The binder covers a surface made mostly of β-strands on an SRPBCC domain-containing protein from Phenylobacterium sp., where a hydrophobic patch lies beside a group of glutamates. All structures and binding outcomes here come from computation, not experiment.

Target: MEHRVGIQAPAEVIWEVLADLKSWEQWCKLYPKAAGEIRIGSVLDITLALPGRPEEEIHPTVLEWVPNEQLHWRLTMLGGLVKTTRFFEIETLAAESCIVSNGELIAGLIGPRLGKRMGRTIYRAFVQMNDDLKARAELLWQRRKD

Starting minibinder, 64 residues: MRKKDLSEEEVLAIYRRMQERIEALRREVFAFYMAGRYDEGMRIARILFRARREMREFLEENEQ

This is the structural model for those sequences.
């Protein structure tokens, strides 16, 4: 499950926004609080605010990351019955134009059923996050050019 | 770089091969992640980022 958006900013600007977890509360409706270090194996502290649901505290583990390019994390839920892999990927098209992929893989014993049941809600949340990221990154880039 | 050595047709063919390789690598990463084979997926993810970087550099050199 994946949403992609065009962002008119350099990859490094988009990454600055994405990698600064403490600032997520300023722009990201899906994750109103986030903390930790982006390092392989680090456990992050994140508040998840899916539309229409109570906020949840989640503690994903960072998998792979590359500055300006990608961040992947894994999360285990429901005692291991659901396992997810979150991905954020930045693909440069030109100097000030990127495509950002924002999505999640849902696996585990009951993962496919959960994905069918909640897929629309989760997808809309990724659309919203991409819109939030786009707005923040483009504003930041415009201010640097001014 | 020798931008004059490549026709538009050659540039497009190279770009499409790079895109195909990137997509194949990405599918492999996600297949490993779906299987819970995270270390294997992460190793391929590093290869994927290098392939994306190579494509970006190719596009920049041939944008004109």
């Amino acid at each position: 499950m994946e949403h992609r958006v065009g962002i008119q900013a350099p990859a490094e600007v988009i990454w600055e926004v994405l990698a600064d977890l403490k600032s997520w509360e300023q722009w990201c409706k899906l994750y109103p609080k986030a903390a930790g270090e982006i390092r392989i194996g680090s456990v992050l502290d994140i508040t998840l605010a899916l539309p229409g649901r109570p906020e949840e505290e989640i503690h994903p583990t960072v998998l792979e990351w590359v500055p300006n390019e990608q961040l992947h994390w894994r999360l285990t839920m429901l005692g291991g019955l659901v396992k997810t892999t979150r991905f954020f990927e930045i693909e440069t098209l030109a100097a000030e134009s990127c495509i950002v992929s924002n999505g999640e893989l849902i696996a585990g014993l009951i993962g496919p059923r959960l994905g069918k049941r909640m897929g629309r809600t989760i997808y809309r949340a990724f659309v919203q996050m991409n819109d939030d990221l786009k707005a923040r990154a483009e504003l930041l880039w415009q201010r640097r050019k001014d | 770089m020798r931008k004059k050595d490549l026709s538009e047709e050659e540039v497009l063919a190279i770009y499409r091969r790079m895109q195909e390789r990137i997509e194949a690598l990405r599918r492999e990463v996600f297949a490993f992640y779906m299987a819970g084979r995270y270390d294997e997926g992460m190793r391929i993810a590093r290869i994927l980022f290098r392939a994306r970087r190579e494509m970006r550099e190719f596009l920049e050199e041939n944008e004109q």

On binder helix 1, F30, Y33 and M34 surround target L105, while R26 pairs with target E2 and E89. Helix 2 lays Y38 and M42 against target L63 and presents arginines to the glutamates. Each variant is built from the reference, the best design so far, and compared with it.

## Variant 1

R26I with R56S gives a far poorer predicted binder. The mutations remove salt bridges from R26 to target E2 and E89, and from R56 to target E69. No reliable pose emerges, but losing positive charge against an acidic surface is a plausible cause.

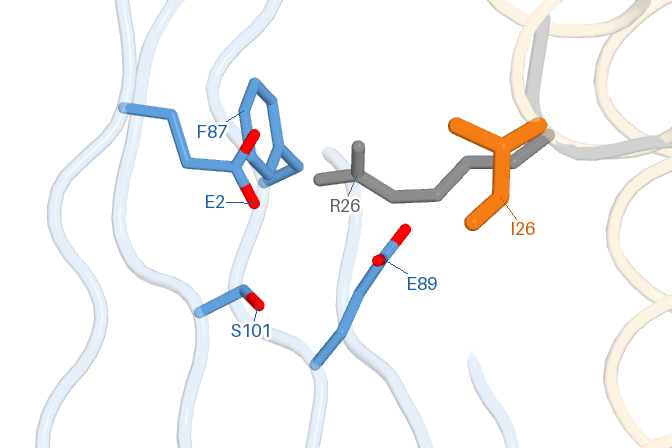
R26I overlaid on the reference pose near target E2 and E89, with the old side chain gray, the new one orange and target residues blue. These views use one predicted model apiece and draw its polar contacts as dashes; the discussion ignores those that don't recur across predictions.

## Variant 2

M42F, F49R and R52L are predicted to destabilize the complex greatly. In the reference, M42 rests on target I40, L63 and E64, F49 covers target V66 and E69, and R52 pairs with target E89. The variant cannot be placed with confidence, so disturbed packing and the missing salt bridge both remain possible explanations.

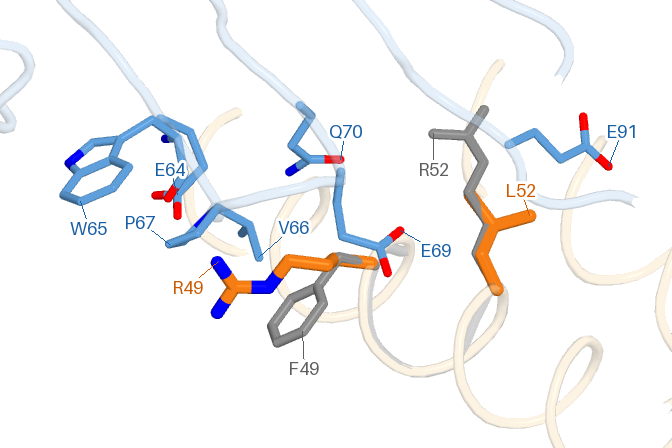
F49R and R52L overlaid on the reference pose near target V66, E69 and E91.

## Variant 3

Together, F30Y, M34A and Y38F are predicted to be damaging. F30 lies on target F87 and L105, M34 on target L105, I106 and A107, and Y38 on target L63 and R74. The new pose is uncertain; alanine may leave a gap, and a hydroxyl at position 30 may suit its nonpolar neighbours poorly.

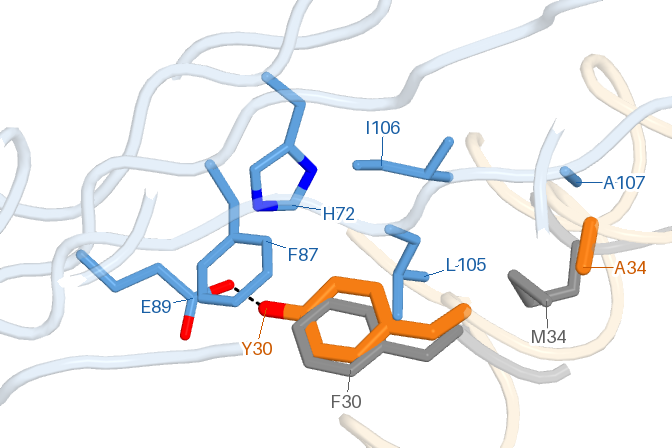
F30Y and M34A with target F87, L105, I106 and A107.

## Variant 4

With Y38M, A45L and R52N, the design is a much poorer predicted binder. It loses the ring against target L63 and R74 and the charge facing target E89. Leucine may also crowd the spot where A45 sits close to target E64 and Q70, though no dependable pose confirms this.

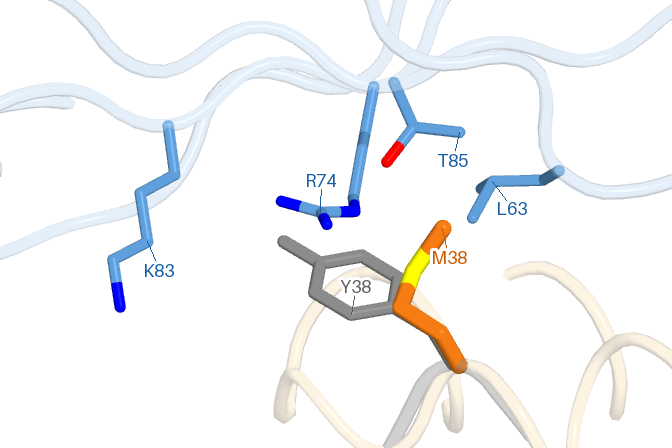
Y38M overlaid on the reference pose beside target L63 and R74.

## Variant 5

M55R, R56D and L59R are predicted to stabilize the complex, and all enter the reference. M55 and L59 only graze the target, whereas R55 forms a salt bridge with target E91 and R59 hydrogen-bonds to the backbone of target T92. Binder R52 also gains a bridge to target E91. These gains apparently outweigh the cost at position 56, where attraction to target E69 becomes a close pairing of negative charges.

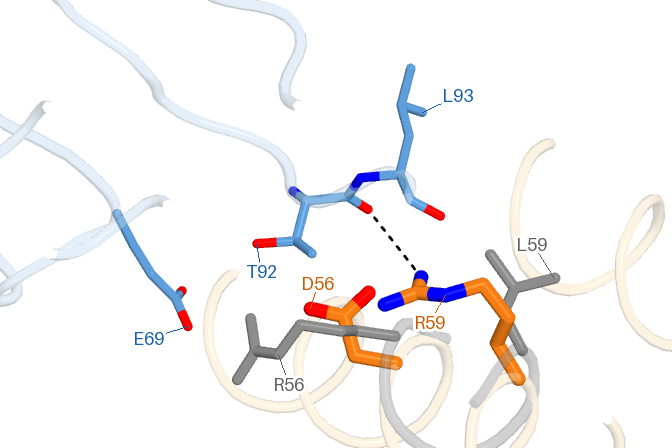
R56D and L59R with target E69, T92 and L93.

## Variant 6

The combination of F30Y, L48F and F49L is predicted to be highly damaging. It adds a hydroxyl near target F87 and L105, enlarges a residue that just brushes target Q70, and removes the ring over target V66 and E69. Without a trustworthy pose, the contacts cannot single out a cause.

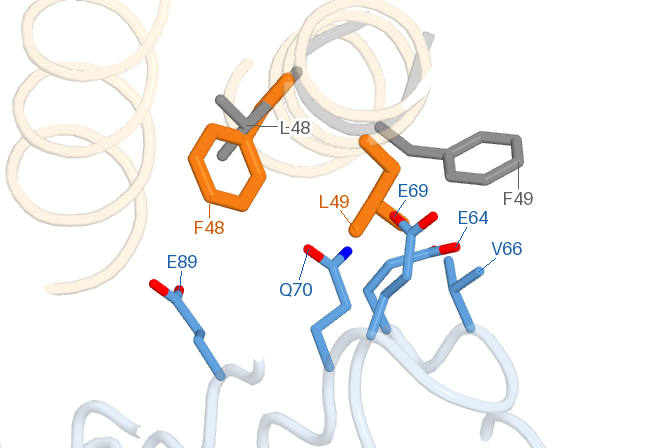
F49L and L48F overlaid on the reference pose near target V66, E69 and Q70.

## Variant 7

Y33W, R52K and R55Q make a poorer predicted binder. Y33 fits among target L63, H72, T85 and L105 and hydrogen-bonds to that histidine. The variant adopts a different pose, with W33 against target G6, L93, C98 and I99, and the salt bridges of R52 and R55 disappear. Tryptophan may be too large for the original site, or the weaker charge pairing may let the binder move.

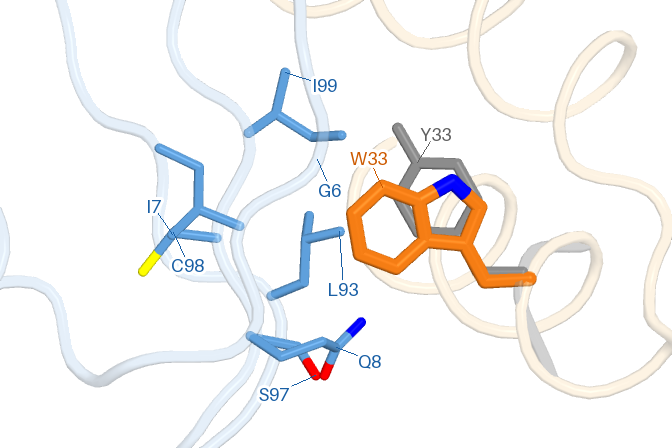
Y33W near target G6, L93, C98 and I99, with the old binder overlaid on the new pose.

## Variant 8

L48A and F49H are predicted to be advantageous, and both carry forward. H49 keeps a ring against target V66 and E69 and adds a hydrogen bond to the glutamate, which seems to suit this partly polar spot. A48 makes no lasting contact. Binder R52 trades its bridge to target E89 for one to E69, and binder D56 no longer sits close to that negative charge.

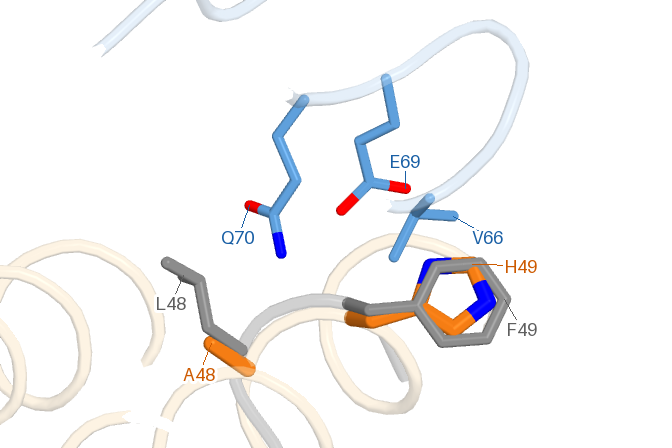
F49H and L48A with target V66, E69 and Q70.

## Variant 9

Y33V plus H49F is predicted to destabilize the complex severely. Neither new side chain can supply the former hydrogen bonds to target H72 and E69, and the pose is unresolved. Earlier references accommodate F49, which points toward valine being too short to fill the tyrosine's site, although that mutation is not tested alone.

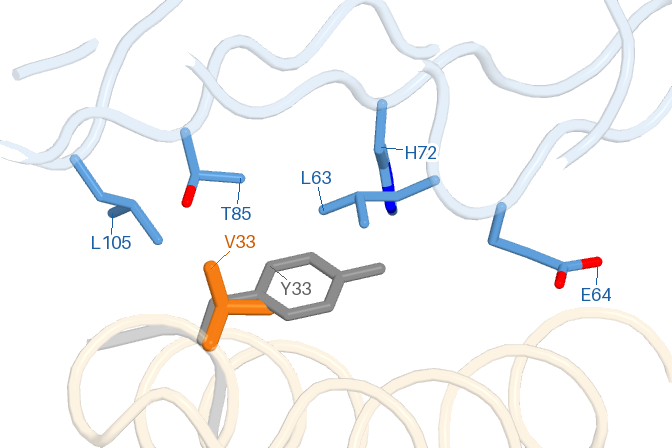
Y33V overlaid on the reference pose among target L63, H72, T85 and L105.

## Variant 10

Q19E, R26Q, F30N and M34R yield a far poorer predicted binder. Position 26 loses the charge that pairs with target E2 and E89, while position 19 becomes acidic near target E91. Polar groups also replace the hydrophobic cover on target L105. Any of these could explain why no convincing pose appears.

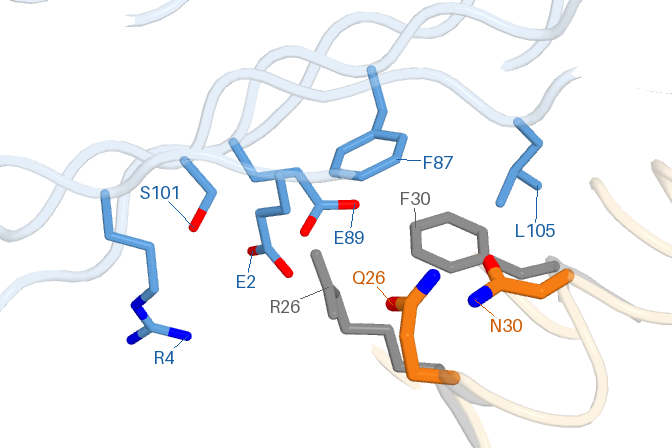
R26Q and F30N with target E2, F87, E89 and L105.

## Variant 11

R26H, R55T and R59H are predicted to do heavy damage. R59 only skims target T92 and L93 in this reference, but R26 bridges to target E2 and E89, and R55 to target E91. Shorter, largely neutral replacements probably cannot sustain those pairings; their own contacts are uncertain.

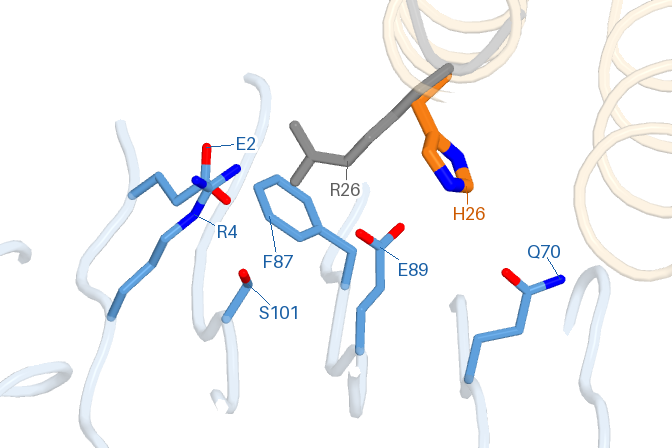
R26H overlaid on the reference pose near target E2, R4 and E89.

## Variant 12

The variant carrying R26Q, F30M, Y38V and R59Y is a much poorer predicted binder. Its placement is unreliable, but it again lacks the charge of R26, along with the rings on target F87, L105 and L63. Both electrostatics and packing probably suffer.

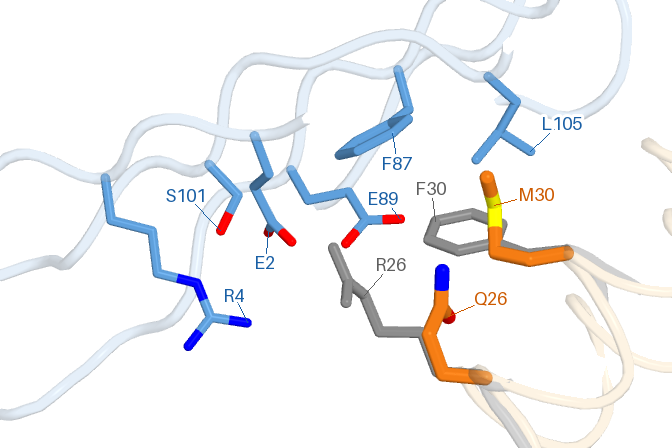
R26Q and F30M overlaid on the reference pose near target E2, F87, E89 and L105.

## Variant 13

F30W and M42A are predicted to destabilize the complex. W30 retains target F87 and L105 and also reaches H72 and E89, while binder E23 gains a salt bridge to target R4. However, A42 loses target I40 and scarcely reaches L63 and E64, and binder A45 comes off target E64. Lost helix 2 packing may outweigh the gains, or tryptophan may itself fit less well.

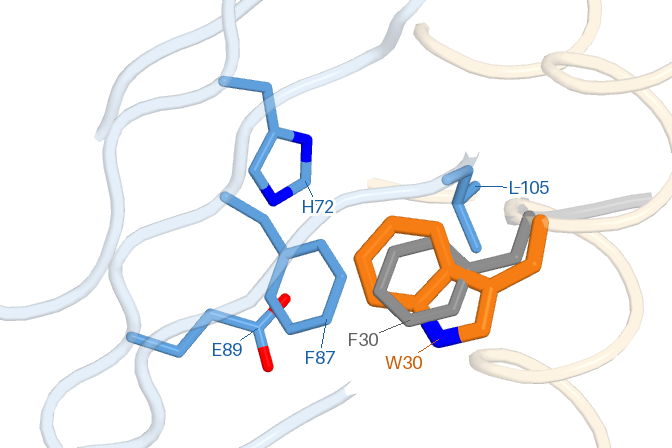
F30W with target H72, F87, E89 and L105.

## Variant 14

Q19M, R26E, F30Y and M34Q are predicted to be strongly damaging. In the reference geometry, E26 would face target E2 and E89, turning attraction into repulsion, and the cover over target L105 would become more polar. This remains an inference, since the variant has no well-defined pose.

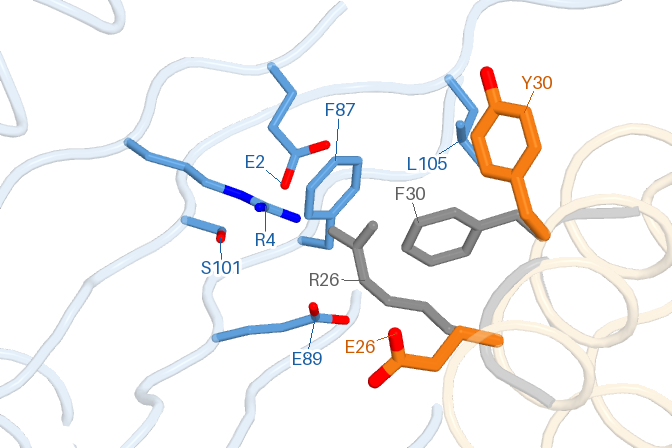
R26E and F30Y overlaid on the reference pose near target E2, F87, E89 and L105.

## Variant 15

Y15F, A45S, R53Q and Q64L produce a better predicted binder, which becomes the reference. Where A45 rests against target E64, S45 hydrogen-bonds to target Q70; binder M42 also loses its contact with target E64. The other mutated positions make no persistent target contact before or after. Serine's small polar side chain is a plausible contributor, but its effect is not isolated.

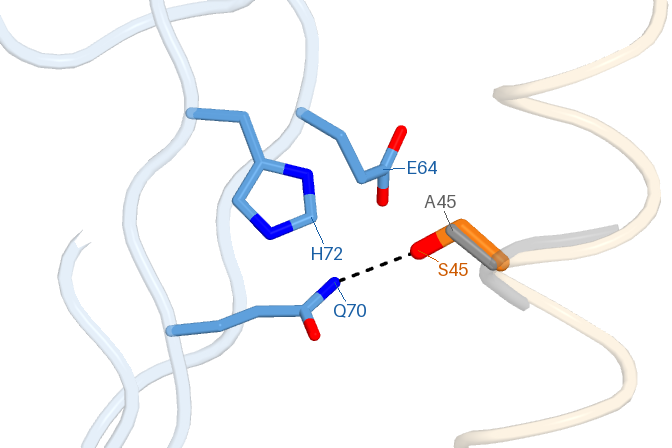
A45S with target E64, Q70 and H72.

## Variant 16

E23N, M34L, I47V and D56N are predicted to be tolerated, with essentially no change, so the reference stays. L34 keeps target L105 but gives up I106 and A107, suggesting that a shorter hydrophobic side chain can suffice. The other positions have no stable target contact in either design.

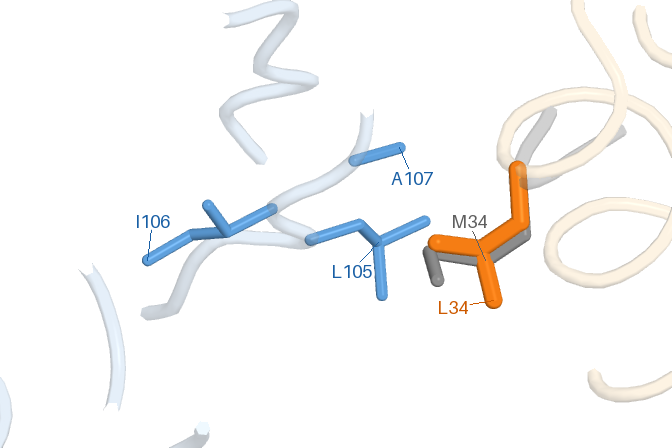
M34L with target L105, I106 and A107.

## What the target favors

Variant 15 is the best design overall and a far better predicted binder than the start. It carries Y15F, A45S, L48A, F49H, R53Q, M55R, R56D, L59R and Q64L.

Final sequence: MRKKDLSEEEVLAIFRRMQERIEALRREVFAFYMAGRYDEGMRISRIAHRARQERDEFREENEL

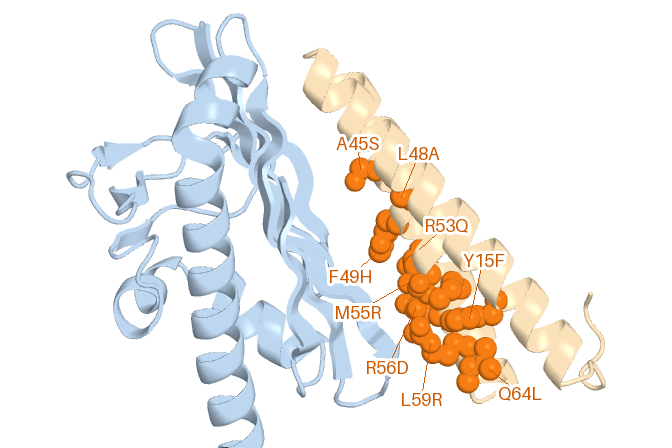
The final complex, with the target pale blue, the binder pale orange and side chains that differ from the start as orange spheres.

The predictions favor hydrophobic cover over target L63, F87 and L105: binder F30, Y33 with its hydrogen bond to target H72, methionine or leucine at 34, Y38 and M42. Alongside it, they favor arginines facing the target's glutamates, with binder R26 at E2 and E89, R46 at E64, R52 at E69 and R55 at E91. Binder S45, H49 and R59 add hydrogen bonds to target Q70, E69 and the T92 backbone, respectively.

The predictions disfavor variants that replace R26, F30, Y33 or Y38, shrink M42, or strip positive charge from several contacts at once. Because every variant combines mutations, these preferences are firmer for the combinations than for any single residue.